Biochemist: This site on Janthinobacterium glutathione peroxidase is a hydrophobic patch bordered by acidic side chains and exposed backbone. How can a nanobody cover the greasy part while satisfying its polar rim?

The target is: MTPMNDTTTLPPLPDRLSIDPSSLYHVAAVFENDVGIRFNDKERLDVEEYCISERWIKVASTKSLDRRGRPLQIKLKGKVEAFYR

The starting nanobody is: DVQLVESGGGLVQPGGSLRLSCAASGFTSSITLMGWFRQAPGKEREFIGAIRIGFGSIYYAISERGRFTISRDNSKNTLYLQMNSLRPEDTAVYYCAASTEYIDDLGIASDYSYWGQGTLVTVSS

In silico complex, binder last:
Amino acid sequence: MTPMNDTTTLPPLPDRLSIDPSSLYHVAAVFENDVGIRFNDKERLDVEEYCISERWIKVASTKSLDRRGRPLQIKLKGKVEAFYR
Amino acid sequence: DVQLVESGGGLVQPGGSLRLSCAASGFTSSITLMGWFRQAPGKEREFIGAIRIGFGSIYYAISERGRFTISRDNSKNTLYLQMNSLRPEDTAVYYCAASTEYIDDLGIASDYSYWGQGTLVTVSS
Repeated sequence: MTPMNDTTTLPPLPDRLSIDPSSLYHVAAVFENDVGIRFNDKERLDVEEYCISERWIKVASTKSLDRRGRPLQIKLKGKVEAFYR
Repeated sequence: DVQLVESGGGLVQPGGSLRLSCAASGFTSSITLMGWFRQAPGKEREFIGAIRIGFGSIYYAISERGRFTISRDNSKNTLYLQMNSLRPEDTAVYYCAASTEYIDDLGIASDYSYWGQGTLVTVSS
């Protein structure tokens, strides 16, 4: 925990974060700002959850649907970097 | 308390391109989702795609075939729809929509709380 270099207006980006407000890993204060995700050094525009230490993102699949016809989430393993835009 | 204004519609020949804009104003910090719909004469509103604020994730209707691209400017107050390879069946009024609540199924128009007045796109030779 090294808060010395943190700004007073931006909370630290957590190791794991979900866009879903019902998730245990949702942190509303973080989402007061836009968050960007790079996966394997390329920005992704389909991320719904990440975990940096476990090296994965969850993305919505455009080719696989759940039983209600909605895109399924797919977990992809790789290098994850989060940043404020 | 959120206002949305679309612009950029007009008459275009088949095969042409247009870029639509949606300017958001008012209490924009509460917006969680912005999307594009269209309604052709005599048809129901059709979801095109949306951007979920937060991670900036972009979603397209399953029927979208890669001719349309959604983007958002750095100010985060303007949503764009780039339309390429336009066809006469793309003729419709195009609507920008927004929500201040989390929406699970992005294609359900009644879940969006704020709507623009629409901008007409006519694709004709």

Structural biologist: Initially, binder Phe55 in CDR2 occupies the patch, its neighbours hydrogen-bond to the rim, and CDR3 meets nearby target loops. Numbering is sequential along each chain, without an antibody scheme. All structures and effects on binding here are computed, not measured, and reflect how a prediction rates the interface.

Biochemist: Call the best design so far the parent. What happens with G56S and S57A?

Structural biologist: Binder Gly56 grazes target Val35, Leu45 and Arg85, while Ser57 touches target Asp46 and hydrogen-bonds to the Val47 backbone. The pair scores about level with the parent, which stays. Ala57 keeps the Asp46 contact without the bond, so that bond may be dispensable or its loss offset.

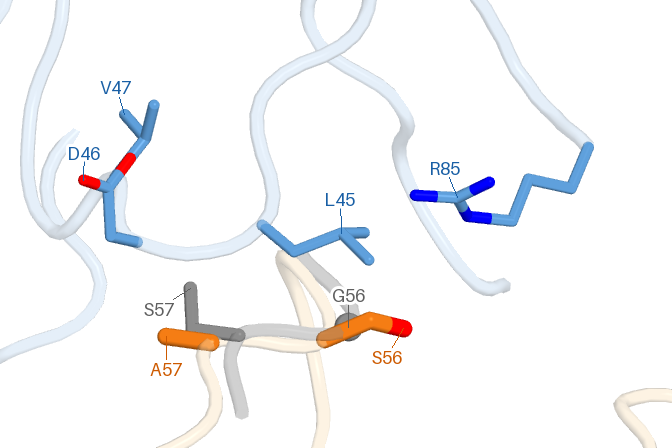
G56S and S57A, with old side chains gray, new ones orange, and target Leu45, Asp46, Val47 and Arg85 blue. Here and below, any dashes link polar atoms that lie close in one sampled model; the description keeps to bonds found in a majority of the models.

Biochemist: What about F55V?

Structural biologist: The binder's ring nestles among target Leu17, Ile19, Phe31, Val35, Ile37, Val47, Glu48 and Tyr50. Predicted binding is far weaker with valine, and no reliable placement emerges. Valine is probably too short to fill this pocket.

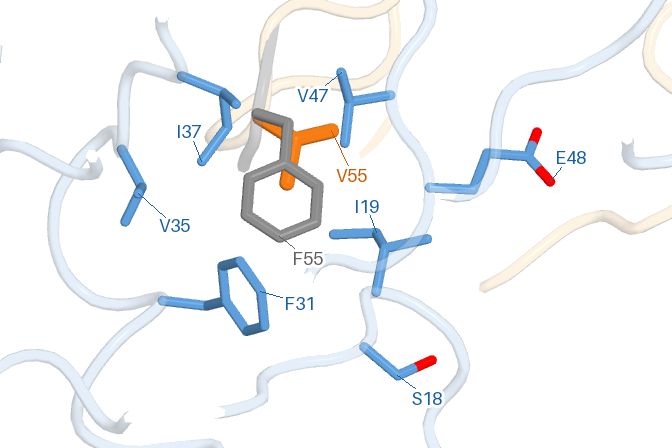
F55V beside target Ile19, Phe31, Val35 and Val47.

Biochemist: And G54W with Y102V?

Structural biologist: Binder Gly54 makes a backbone-to-backbone hydrogen bond with target Val35, and Tyr102 in CDR3 rests against target Asp20 and Pro21. The modelled interface deteriorates sharply, leaving the pose uncertain. Crowding by tryptophan or loss of the tyrosine ring could be responsible.

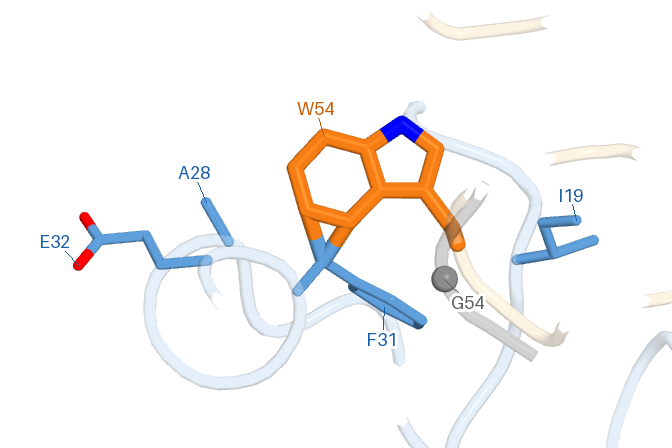
G54W near target Ile19, Ala28, Phe31 and Glu32.

Biochemist: How do G56H and Y59M fare?

Structural biologist: Binder Gly56 sits at the rim, while Tyr59 hydrogen-bonds to target Glu48 and touches Ala60. This step scores far below the parent, without a dependable pose. Methionine lacks the bonding hydroxyl, though histidine might also disturb the loop.

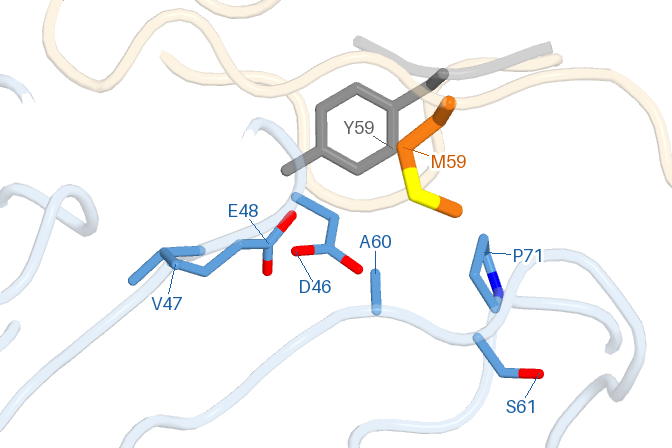
Y59M near target Asp46, Glu48 and Ala60.

Biochemist: What does Y102D do alone?

Structural biologist: It replaces the binder ring lying against target Asp20 and Pro21, and predicted binding is much weaker. The new contacts are unresolved, but aspartate plausibly gives up packing against the proline while repelling Asp20.

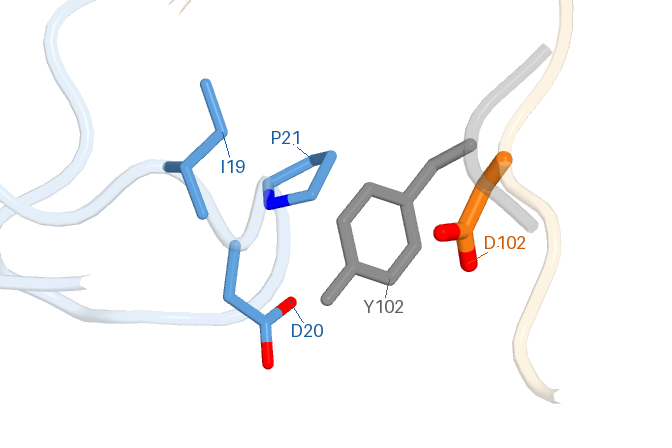
Y102D beside target Ile19, Asp20 and Pro21.

Biochemist: What about D105P and A109P in CDR3?

Structural biologist: Binder Asp105 touches target Arg70, and Ala109 has no consistent partner. The modelled interface improves, making this the parent. Neither proline holds a steady target contact, but binder Tyr59 now touches target Asp46 and bonds to its backbone, and Tyr102 reaches target Ile19. Proline restricts backbone motion, so either swap may settle the loop.

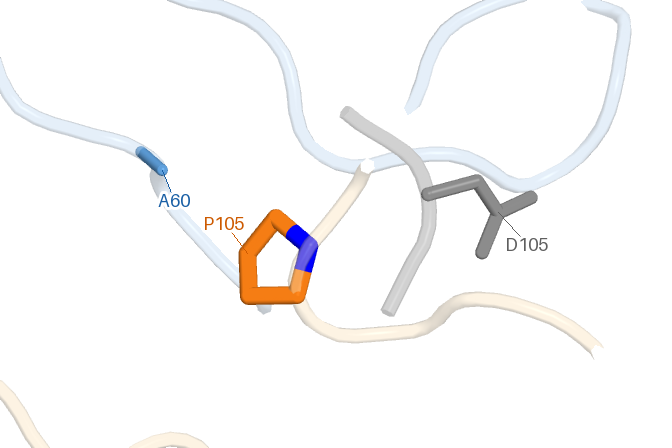
D105P with target Ala60.

Biochemist: And F55W with D104Q?

Structural biologist: Binder Phe55 fills the pocket, and Asp104 lies against target Arg70. The variant is far inferior by the score and cannot be placed reliably. Tryptophan may be too large, or glutamine may forfeit useful attraction to the arginine.

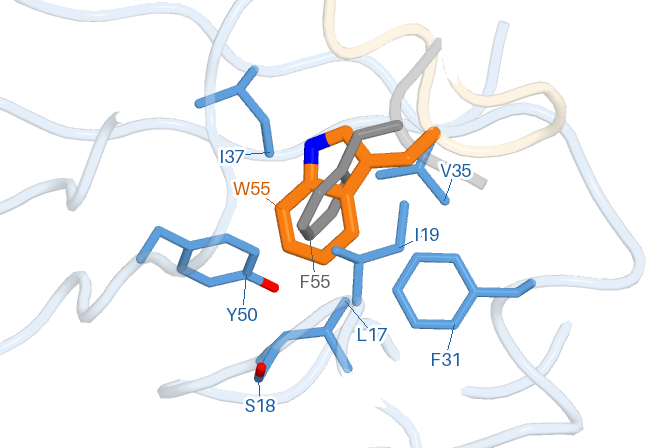
F55W among target Leu17, Ile19, Phe31 and Tyr50.

Biochemist: What comes of S30R and I58L?

Structural biologist: Binder Ser30 in CDR1 has no stable target contact, while Ile58 pairs its backbone with that of target Leu45. Predicted binding is stronger, and both swaps carry forward. Leu58 keeps that hydrogen bond and Arg30 finds no regular partner, so the contacts don't explain the gain.

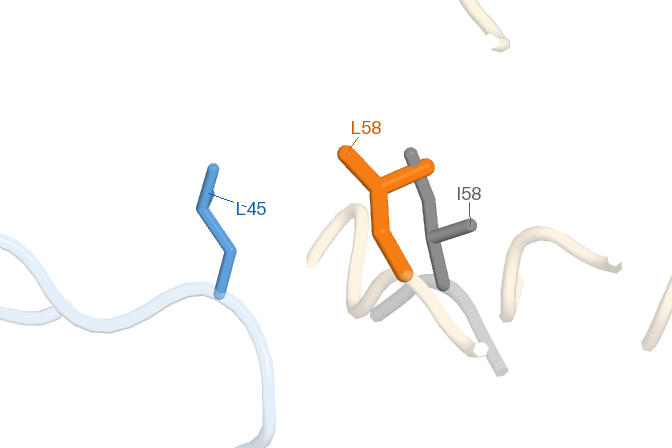
I58L beside target Leu45.

Biochemist: How about T32I and S57F?

Structural biologist: Binder Thr32 brushes target Pro21, and Ser57 bonds to the target's Val47 backbone beside Asp46. The pair scores far below the parent, with no trustworthy pose. A phenyl ring may crowd the rim, although its effect isn't separated from isoleucine's.

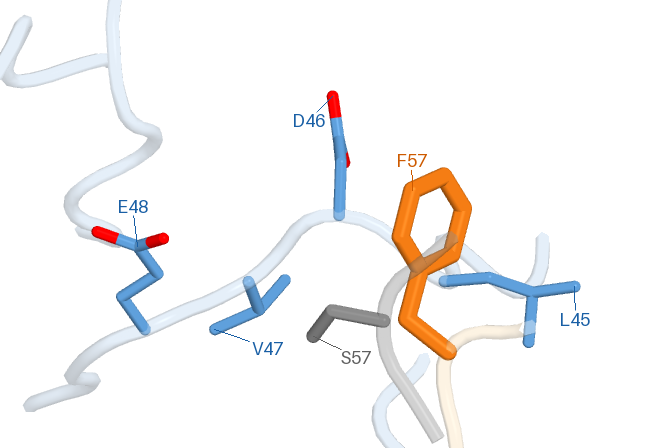
S57F near target Leu45, Asp46, Val47 and Glu48.

Biochemist: And S57T by itself?

Structural biologist: The same binder serine, against target Asp46 and bonded to Val47, gains a methyl group. The modelled interface improves greatly, and this becomes the parent. Thr57 keeps both interactions and adds packing against Val47, probably by filling spare room while retaining the hydroxyl. Binder Leu58 now presses against target Leu45, and Tyr59 against target Glu48 and Pro71. Meanwhile, Glu48 loses a salt bridge to binder Arg52 and a hydrogen bond to binder Tyr102, which also leaves target Ile19.

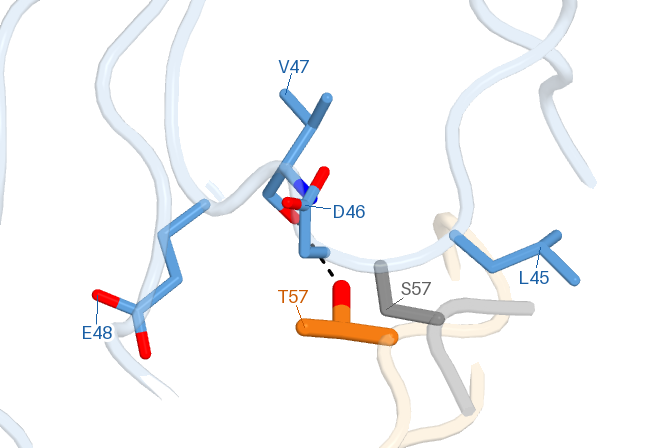
S57T beside target Leu45, Asp46, Val47 and Glu48.

Biochemist: What follows from T57I and Y102S?

Structural biologist: Binder Thr57 engages target Asp46 and Val47, while Tyr102 covers target Asp20 and Pro21. Predicted binding is far weaker, and the placement is uncertain. Isoleucine removes a hydroxyl and serine removes a ring; either loss could matter.

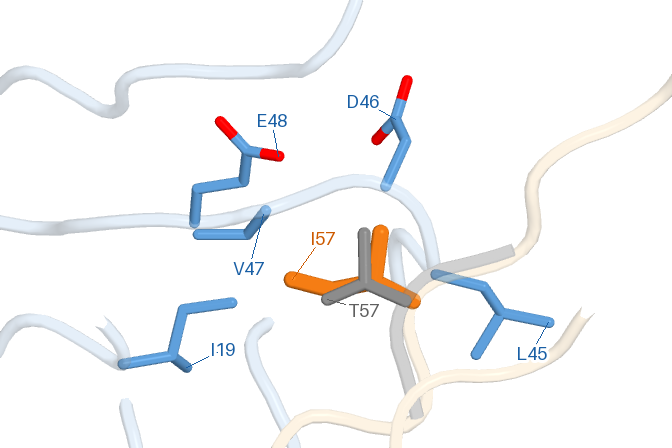
T57I near target Asp46, Val47 and Glu48.

Biochemist: What about Y59R with P105F?

Structural biologist: Binder Tyr59 bonds to target Glu48 and touches Ala60 and Pro71, and Pro105 by now also meets Pro71. The modelled interface deteriorates greatly. The nanobody shifts, Arg59 has no lasting partner, and Phe105 meets target Arg70. Binder Arg52 regains its Glu48 salt bridge, but Gly54 and Thr57 lose their bonds to the target backbone, suggesting that CDR2 slips out of alignment.

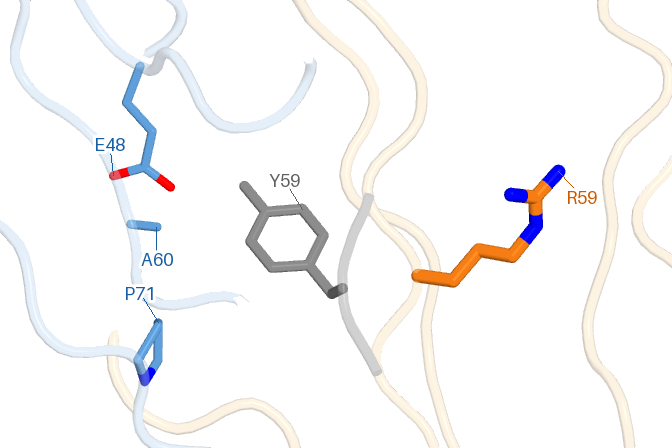
Y59R with target Glu48, Ala60 and Pro71.

Biochemist: How does F55M compare?

Structural biologist: Binder Phe55 still occupies the pocket around target Ile19 and Phe31. Methionine scores below it. The new side chain retains much of the lining and adds target Ser18, but loses Val35 and Ile37. A flexible chain seems to fill this space less well than a flat ring.

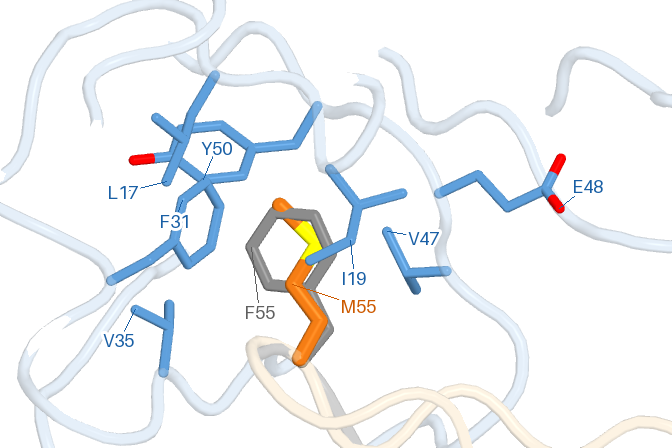
F55M among target Leu17, Ile19, Phe31 and Val47.

Biochemist: And P105D, restoring the starting residue?

Structural biologist: Binder Pro105 leans on target Pro71. With aspartate, predicted binding is weaker. Asp105 touches target Arg68 and Arg70 instead, while target Asp34 trades a hydrogen bond from binder Asn74 for a salt bridge with binder Lys76. This isolated swap suggests that proline's shape is worth more here than a negative charge near arginines.

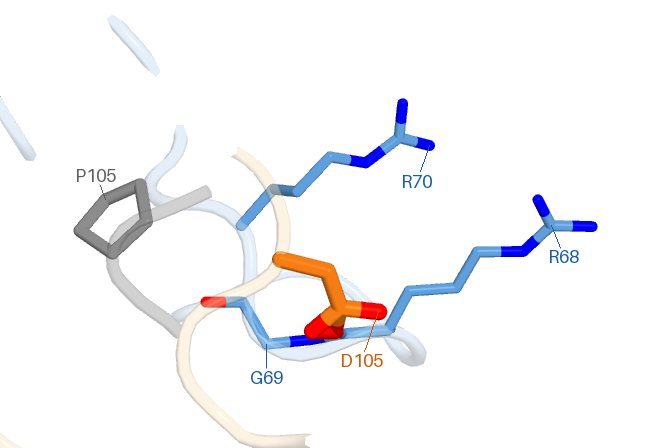
P105D near target Arg68, Gly69 and Arg70.

Biochemist: What do G56F and P105V do?

Structural biologist: Binder Gly56 skims target Leu45, and Pro105 meets target Pro71. This step is far inferior by the score. Phe56 reaches target Asp34, which loses its bond to binder Asn74, and Val105 contacts target Arg68. Bulk at the rim and loss of proline's constraint are both plausible causes.

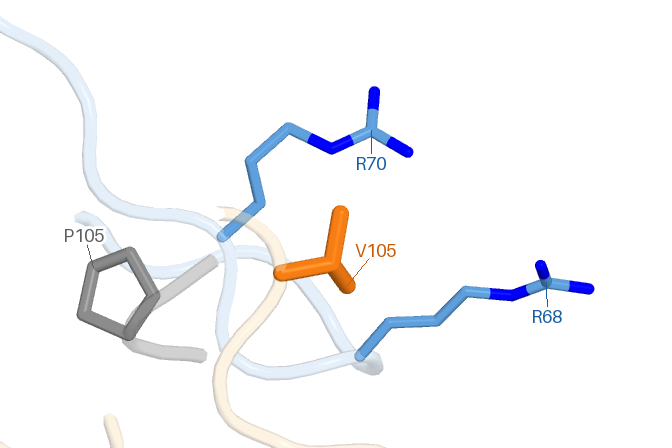
P105V near target Arg68 and Arg70.

Biochemist: What about G54R and F55L?

Structural biologist: Binder Gly54 bonds to target Val35, beside Phe55 in the pocket. Predicted binding is much weaker. Arg54 keeps the backbone bond and adds a salt bridge to target Asp34 and a bond to the Phe31 backbone. However, Leu55 misses target Leu17, Val47 and Tyr50, and binder Ile62, Asn74 and Pro105 lose contacts too. The added polar bonds apparently cannot compensate.

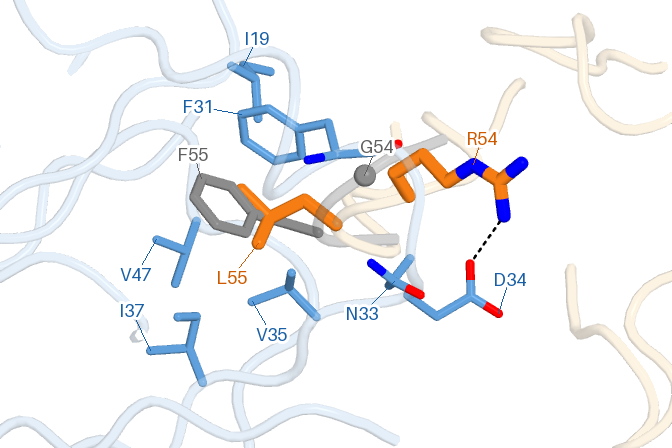
G54R and F55L among target Ile19, Phe31, Asp34 and Val35.

Biochemist: And G56L with L58Y?

Structural biologist: Both binder positions adjoin target Leu45, Gly56 lightly and Leu58 through packing and a backbone bond. The pair scores far below the parent. Tyr58 preserves those interactions, while Leu56 reaches target Asp34 and Arg85, and binder Asn74 again loses its bond. That casts suspicion on bulk at position 56 without isolating it.

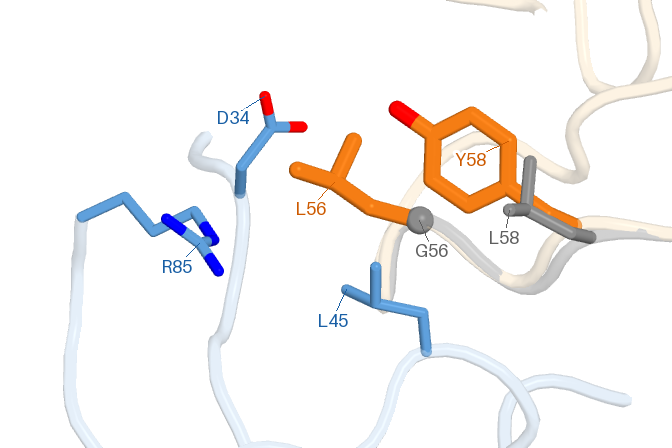
G56L and L58Y near target Asp34, Leu45 and Arg85.

Biochemist: How do T57R and Y102T turn out?

Structural biologist: Binder Thr57 bonds to the target's Val47 backbone, and Tyr102 lies over target Asp20 and Pro21. The modelled interface deteriorates severely, with no credible pose. Arginine may not fit threonine's niche, and Thr102 may cover too little surface.

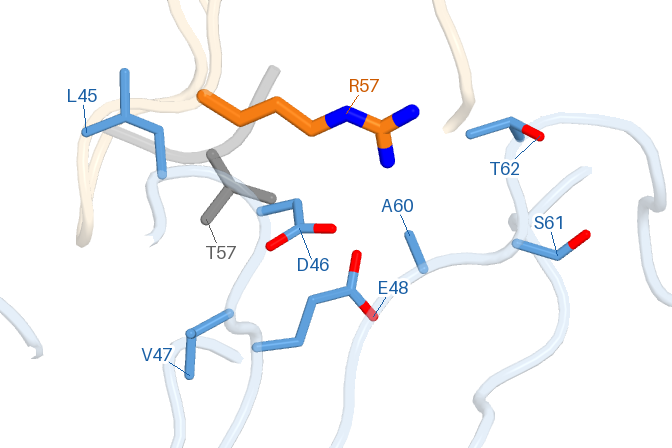
T57R near target Asp46, Val47, Glu48 and Ala60.

Biochemist: What about R52I and F55R?

Structural biologist: Binder Arg52 touches target Ile19, next to the pocket holding Phe55. Predicted binding is far weaker, and the arrangement is unresolved. Burying a charge among hydrophobic residues is probably costly, though losing Arg52 may contribute.

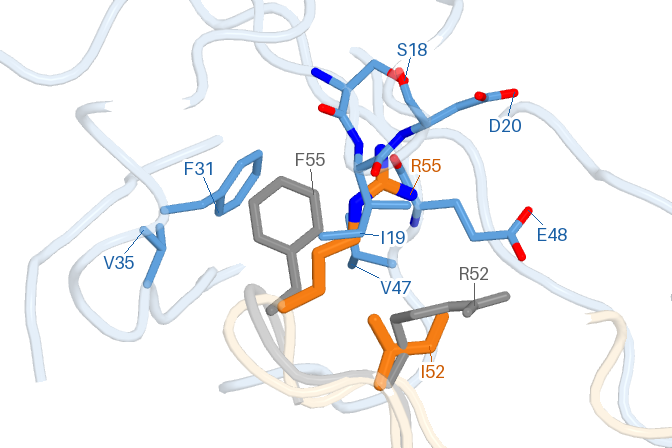
R52I and F55R near target Ile19, Phe31, Val35 and Glu48.

Biochemist: Which design is best overall, and what does this target want?

Structural biologist: The design carrying S30R, S57T, I58L, D105P and A109P scores far above the start and has a confidently predicted interface.

Its sequence is: DVQLVESGGGLVQPGGSLRLSCAASGFTSRITLMGWFRQAPGKEREFIGAIRIGFGTLYYAISERGRFTISRDNSKNTLYLQMNSLRPEDTAVYYCAASTEYIDPLGIPSDYSYWGQGTLVTVSS

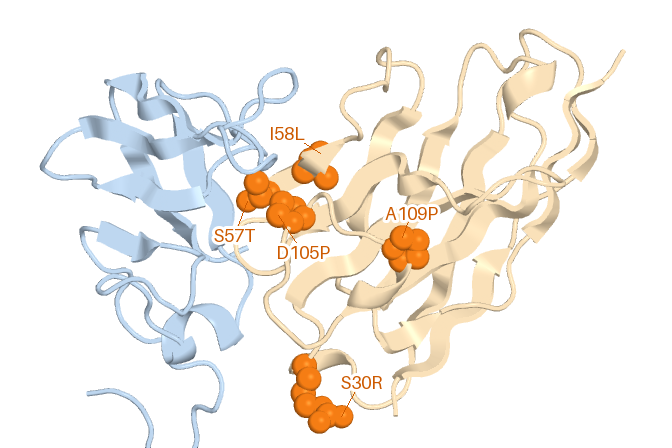
The final complex, with target pale blue, binder pale orange, and side chains that differ from the start as orange spheres.

Structural biologist: The predictions favor phenylalanine at binder position 55, filling the hydrophobic pocket, with the backbones of Gly54 and Leu58 bonded to target Val35 and Leu45. Position 57 does best with threonine, whose hydroxyl and methyl suit a rim offering both hydrogen bonding and packing. Around that core, they favor Tyr59 against target Glu48, Tyr102 over target Asp20 and Pro21, and Pro105 beside target Pro71.

They argue against smaller or more flexible side chains at binder position 55 and aspartate at 102 or 105. Bulky residues at 54, 56 and 57, tryptophan or arginine at 55, and replacements for Tyr59 also look unfavorable, though that evidence comes only from paired swaps.